The target is a single-stranded DNA-binding protein from Cyanophyceae.

Target sequence: MNNVMIIGHLGGDPEVKYFESGACTSRMLVYLNERYMKNGERQESTHRIPVEVWGKSAEYVANYLRQGSHVAVMGSLTEARWTDQATGENRSRLMVKALRVDNLTPKAGDQANDDNDGYEDEEF

Starting nanobody, numbered sequentially along the chain: QVQLVESGGGSVQAGGSLRLSCAASGRTLSLLRMAWFRQAPGKERENVAVIRLIRPGTYYAESVKGRFTISRDNAKNTVYLQMNSLKPEDTAVYYCAAYELDNGYDGFDDGYAYWGQGTQVTVSS

Backbone model:
Amino acid sequence: MNNVMIIGHLGGDPEVKYFESGACTSRMLVYLNERYMKNGERQESTHRIPVEVWGKSAEYVANYLRQGSHVAVMGSLTEARWTDQATGENRSRLMVKALRVDNLTPKAGDQANDDNDGYEDEEF
Amino acid sequence: QVQLVESGGGSVQAGGSLRLSCAASGRTLSLLRMAWFRQAPGKERENVAVIRLIRPGTYYAESVKGRFTISRDNAKNTVYLQMNSLKPEDTAVYYCAAYELDNGYDGFDDGYAYWGQGTQVTVSS
Repeated sequence: MNNVMIIGHLGGDPEVKYFESGACTSRMLVYLNERYMKNGERQESTHRIPVEVWGKSAEYVANYLRQGSHVAVMGSLTEARWTDQATGENRSRLMVKALRVDNLTPKAGDQANDDNDGYEDEEF
Repeated sequence: QVQLVESGGGSVQAGGSLRLSCAASGRTLSLLRMAWFRQAPGKERENVAVIRLIRPGTYYAESVKGRFTISRDNAKNTVYLQMNSLKPEDTAVYYCAAYELDNGYDGFDDGYAYWGQGTQVTVSS
């Protein structure tokens, strides 16, 4: 079993990549904040989780999510491997291959109070 | 339904320039990106350039970076491919394509729903 579920905020706009075949991926960093007490003082730790998305979800992510978007991600852990072009060293990184990305950012809705939310105006 | 009509192909000497146009008509508000593909005889079709329609952004195949520029005119629903410093290797049929999120395609490389008829570009040595 290989399942990951995280909720957090995007640290920047998603980065989209296109291939000669016409395929599309999107990559994003999901920021997870952990709050805890140390010596009676509030502390905060931030974890940055790289997430890769393919297909229709990649198009959605690339076009409708932005820095600060609140997201839920469900997927699996995977290991990306590559050779560093500058040094020639083999590198690896754990990341999440997303099966599902839900946008949790509040939007203007049919309710009157939601019409006054600024999120839709900021998108366009 | 979206219709795509290419124009601007033709013959040119190596080092020359051509500008391709792709006029989109119909229900264009659902489109997320438009692209140029090309196919030389005996070769697989390849994505040459992409322009994003919702958010800004472009992509170019490595073989054309610095020589080709994709742009759009929103008022006319038209996408252009400016091709400079043309090489014989650029000889191909060029296709305009448009991607729509609601096309039902998921996860793979050639989910473009709409295609033009193609326009021939021939670059002689």

All structures and binding effects here are computed, not measured in a laboratory.

## Round 1: F108N

The F108N change seems to improve predicted binding, and it becomes the running best. Neither phenylalanine nor asparagine at this CDR3 position touches the target steadily. The binder's Arg55 gains a hydrogen bond to the target's Asn63 backbone, so any benefit is probably indirect.

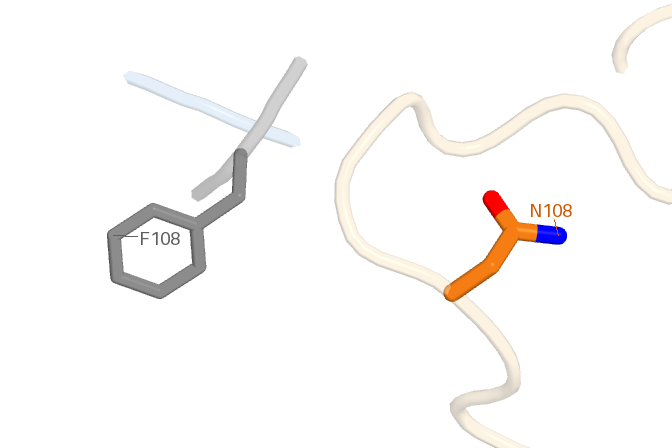
F108N, with the old binder laid onto the new pose, the old side chain gray and the new one orange; target residues, blue in other close-ups, are too distant to draw. In every panel, a dashed line is a polar contact in that particular model; the discussion ignores those that don't recur across predictions.

## Round 2: L29S/L32F

If you make L29S/L32F in CDR1, predicted binding goes up, and both mutations carry forward. Position 29 has no stable contact before or after. Leu32 touches only the target's Glu59, while the larger Phe32 also reaches Asn63 and Tyr64 on the same helix. That broader packing is a plausible cause, though neither mutation is tested alone.

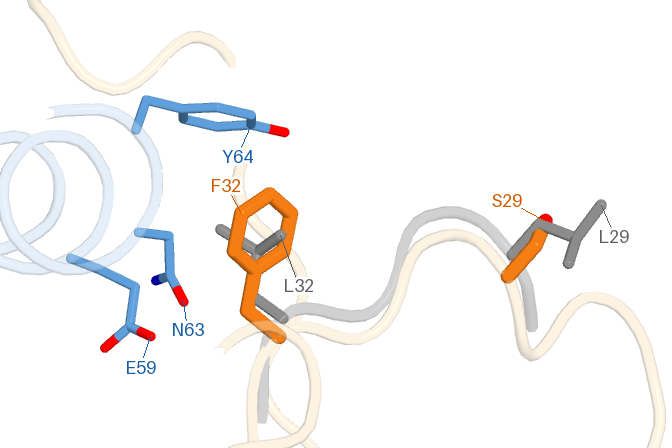
L29S/L32F with target Glu59, Asn63 and Tyr64.

## Round 3: Y99V

For the Y99V variant, the predicted strength of binding shrinks. Tyr99 in CDR3 rests against the target's Glu59, which valine appears too short to reach. The binder's Leu101 also loses its contact with target Tyr60, among other changes. The running best keeps tyrosine.

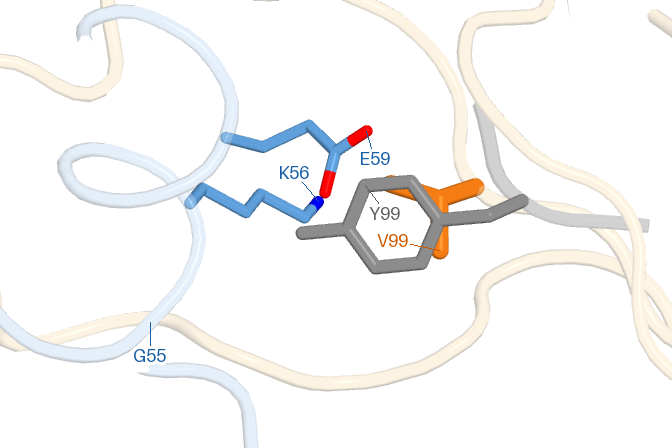
Y99V with target Gly55, Lys56 and Glu59.

## Round 4: Y59V/G107Q

Y59V/G107Q is predicted to fall far short of the running best. Beforehand, Tyr59 in CDR2 lies against the target's aromatic Tyr18 and Phe19, and Gly107 in CDR3 forms a backbone hydrogen bond with target Lys56. The variant cannot be placed reliably on the target. Losing the ring or the glycine's flexibility could each be responsible.

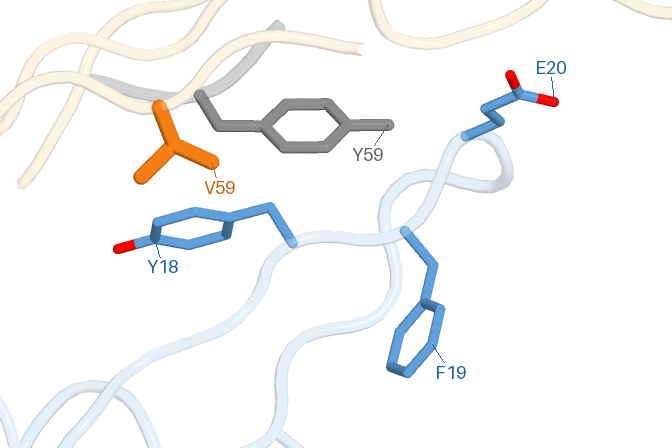
Y59V with target Tyr18, Phe19 and Glu20.

## Round 5: D110N/A113D

As far as predicted binding goes, D110N/A113D is strongly detrimental. Both sites are in CDR3. Asn110 keeps the aspartate's contact with target Ala23 and adds hydrogen bonds to the backbone of Cys24 and Gly55. Asp113 forms a salt bridge with target Lys56, where alanine had no lasting contact. These gains do not explain the decline, and the pair is dropped.

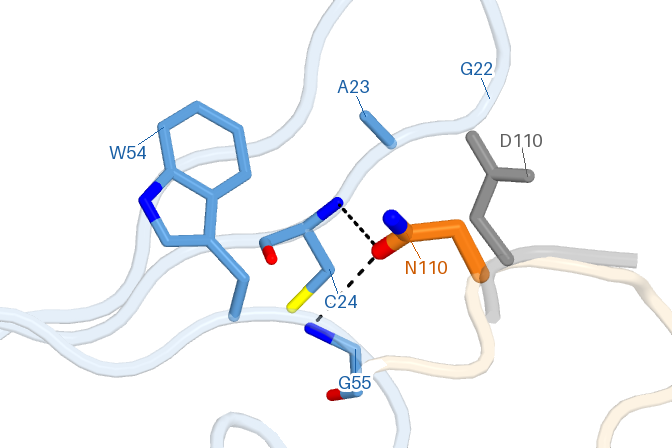
D110N with target Gly22, Ala23, Cys24, Trp54 and Gly55.

## Round 6: D102P

The D102P change seems to hurt predicted binding badly. The binder's Asp102, in CDR3, lies against the target's Lys56 and pairs with its positive charge. Proline does neither, and neighboring Leu101 loses its hold on Lys56 too. The cost probably reflects the missing salt bridge, proline's restriction of the backbone, or both.

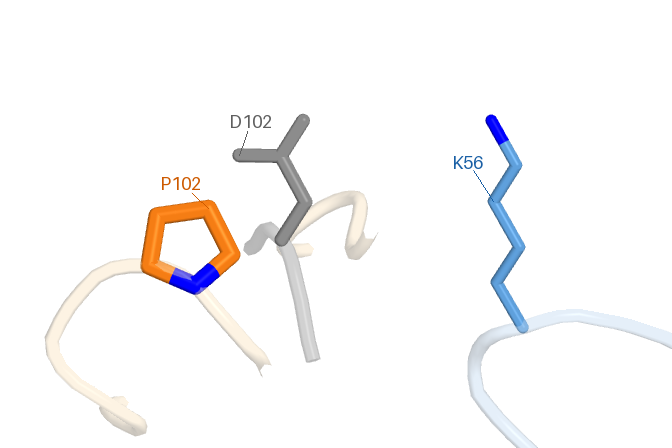
D102P with target Lys56.

## Round 7: A113D

If you make A113D alone, predicted binding goes down sharply. Asp113 again bridges to the target's Lys56, and the binder's Glu100 gains a backbone hydrogen bond to that lysine. The contacts leave the loss unexplained, though another negative charge may be costly in this already acidic CDR3. A113D could therefore account for round 5, leaving the effect of D110N unknown.

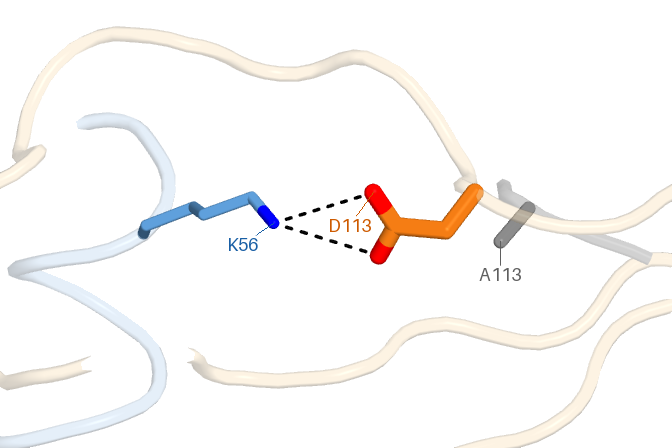
A113D with target Lys56.

## Round 8: R33S/D102P

For the R33S/D102P variant, the computed strength of binding shrinks. Arg33 in CDR1 packs against the target's Tyr18 and forms a salt bridge with Glu59; serine keeps only a hydrogen bond to Glu59. Pro102 again gives up target Lys56. The pose shifts, which may be why the pair costs less than D102P alone. Neither mutation is kept.

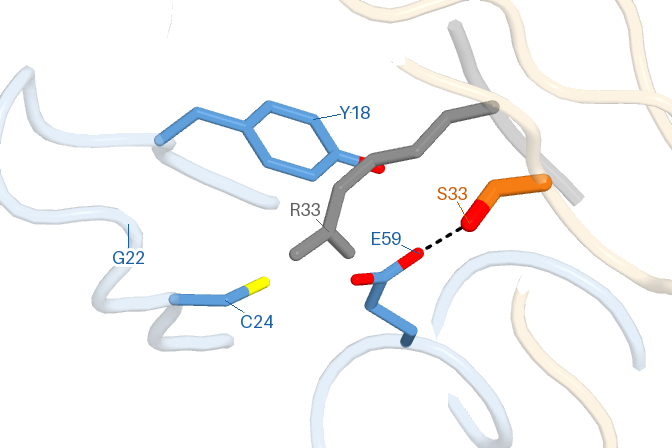
R33S with target Tyr18, Gly22, Cys24 and Glu59.

## Round 9: R33S

R33S alone leaves predicted binding well below the running best. Ser33 still hydrogen-bonds to the target's Glu59, but lacks arginine's charge and its reach to Tyr18. The binder's Asn47, Arg52 and Arg55 also lose contacts, suggesting that Arg33 helps seat the surrounding interface. R33S and D102P each do worse alone than together, so their effects do not simply add.

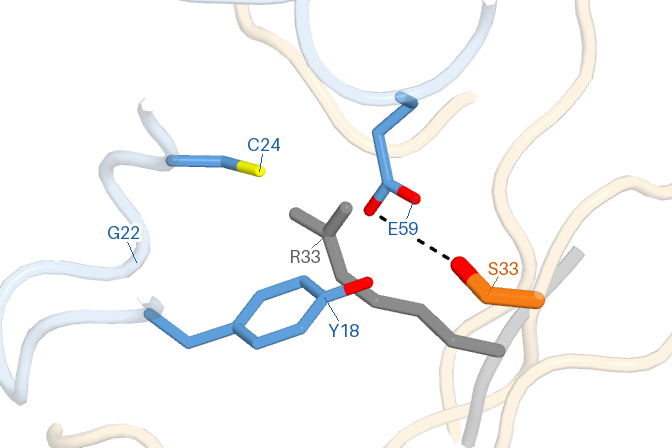
R33S alone, with target Tyr18, Gly22, Cys24 and Glu59.

## Round 10: V50F/Y59W

For predicted binding, V50F/Y59W is highly detrimental. Both mutations enlarge CDR2 side chains that touch the target's Tyr18. That contact survives, but Trp59 trades target Phe19 for Glu20, and the binder's Phe32 and Phe37 lose Asn63 and Gly22 respectively. The added bulk may crowd this strand, though the blame cannot be divided.

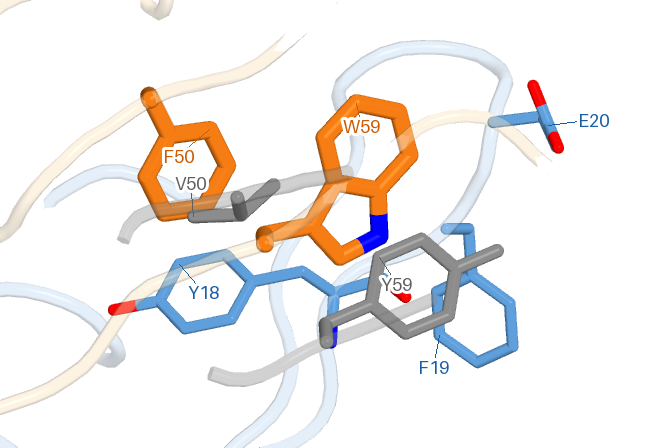
V50F/Y59W with target Tyr18, Phe19 and Glu20.

## Round 11: R52Q/N108I

The R52Q/N108I change seems to do serious harm, with no trustworthy pose predicted. In the running best, Arg52 in CDR2 lies against the target's Val16 and Tyr18 and hydrogen-bonds to the Ala62 backbone, whereas Asn108 only grazes Trp54 and Gly55. Shortening the arginine is the more obvious suspect, but isoleucine could also disturb CDR3.

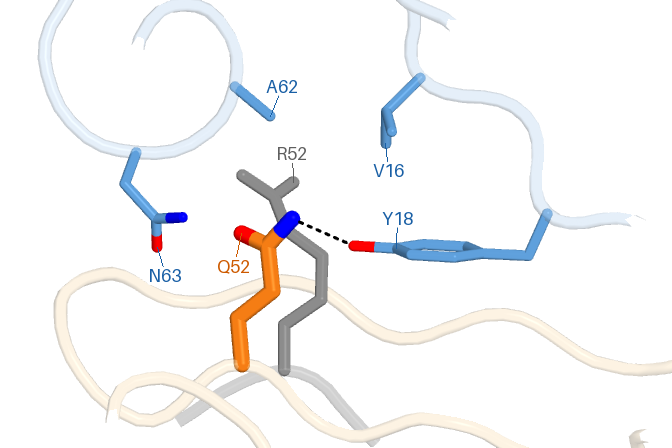
R52Q with target Val16, Tyr18, Ala62 and Asn63.

## Round 12: Y99F

If you make Y99F, predicted binding stays about where it is, and the running best is unchanged. Phenylalanine preserves the packing against target Glu59 and also touches Lys56. Set beside the valine result, this suggests that the ring matters at position 99 and the hydroxyl is dispensable.

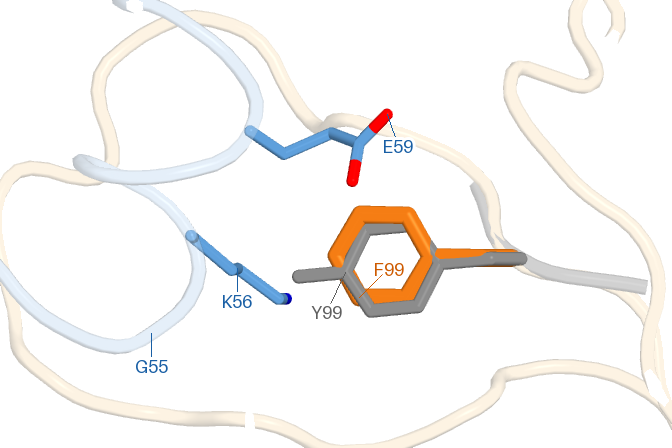
Y99F with target Gly55, Lys56 and Glu59.

## Round 13: F32H/D106N

For the F32H/D106N variant, the predicted strength of binding grows, making it the running best. His32 gives up packing on target Asn63, but keeps Glu59 and Tyr64, and its polar ring hydrogen-bonds to Tyr64. In CDR3, Asp106 had no settled contact, while neutral Asn106 touches target Arg100 and hydrogen-bonds to the Val101 backbone. The binder's Tyr105 also gains backbone hydrogen bonds with target Ser57. Either mutation, or both, may supply the improvement.

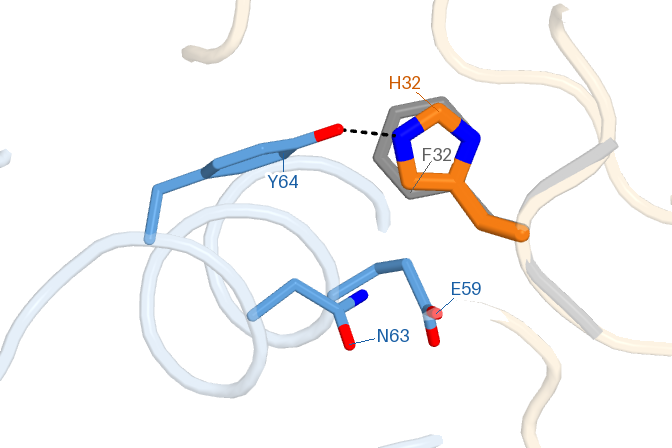
F32H with target Glu59, Asn63 and Tyr64.

## Round 14: Y105W

Y105W roughly matches the running best in predicted binding and is not adopted. Tyr105 in CDR3 touches the target's Tyr60 and Asp102 and hydrogen-bonds with Ser57 and Asn103. Tryptophan holds none of these steadily. The contacts do not explain the tie, but it warns that a well-connected residue need not be essential.

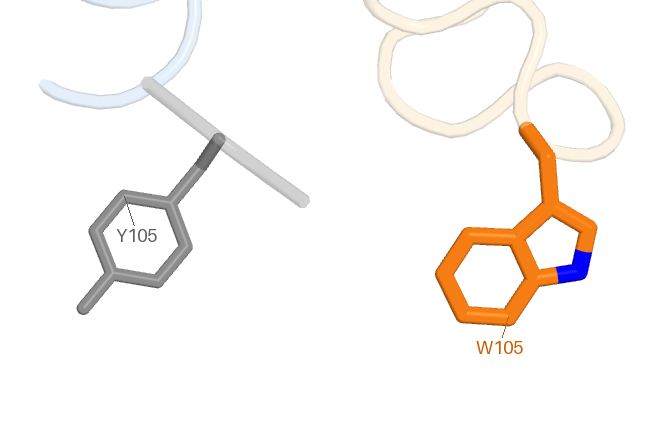
Y105W, with the old binder laid onto the new pose and no target residue near enough to draw.

## Round 15: Y99R/N106D

As far as predicted binding goes, Y99R/N106D is very detrimental. It replaces the ring beside target Glu59 and the amide that meets target Arg100 and Val101. Although both new charges look complementary to those sites, no dependable pose emerges. Earlier designs docked with Asp106, which casts suspicion on Arg99 without isolating it.

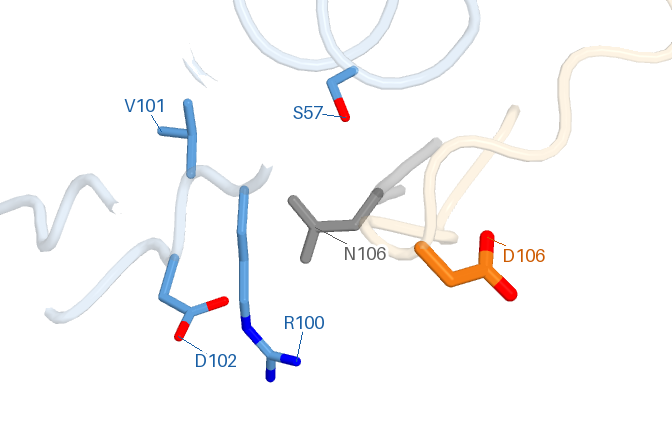
N106D, with the variant laid onto the earlier design's pose, near target Ser57, Arg100, Val101 and Asp102.

## Round 16: L101D/G107S

The L101D/G107S change seems to weaken predicted binding greatly. Leu101 in CDR3 covers the target's Lys56, Glu59 and Tyr60, while aspartate makes no persistent contact, perhaps repelled by Glu59. Ser107 touches target Lys56 but loses glycine's backbone hydrogen bonds to Lys56 and Ser57. Gains elsewhere, including a salt bridge from binder Arg55 to target Asp13, apparently do not compensate. Both mutations are discarded.

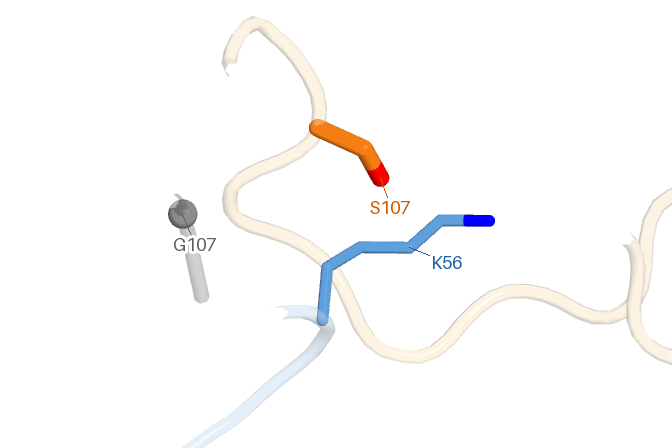
G107S, with the old binder laid onto the new pose, beside target Lys56.

## The overall best design

The best design is the one from round 13, carrying L29S/L32H/D106N/F108N relative to the start. It is predicted to bind far better than the starting nanobody, with a confidently modelled interface.

Final sequence: QVQLVESGGGSVQAGGSLRLSCAASGRTSSLHRMAWFRQAPGKERENVAVIRLIRPGTYYAESVKGRFTISRDNAKNTVYLQMNSLKPEDTAVYYCAAYELDNGYNGNDDGYAYWGQGTQVTVSS

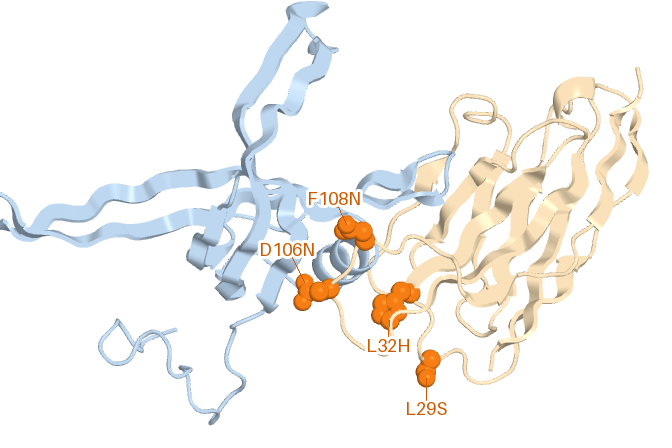
The final complex, with the target pale blue, the binder pale orange and side chains that differ from the start as orange spheres.

## What this target wants

The predictions favor a binder that spans the target's strand around Tyr18 and its helix from Lys56 to Tyr64. Single mutations give the firmest evidence: a long, positive side chain at binder position 33 to reach Tyr18 and Glu59, an aromatic ring at 99 against Glu59, and aspartate rather than proline at 102 beside Lys56.

Paired mutations point more tentatively to a polar ring at 32 near target Tyr64, neutral asparagine at 106, hydrophobic Leu101 against the helix and flexible Gly107 for backbone hydrogen bonds. They also favor keeping the binder's Val50, Arg52 and Tyr59 around target Tyr18. Position 108 prefers asparagine to phenylalanine, and 105 tolerates tryptophan. The binder's Asn47 and Arg55 bond to the target's backbone throughout much of the series but are never mutated.

The predictions argue against shortening the side chains at 33 or 99, enlarging 50 and 59 together, or placing aspartate at 113. That last mutation shows that a new salt bridge can accompany weaker predicted binding.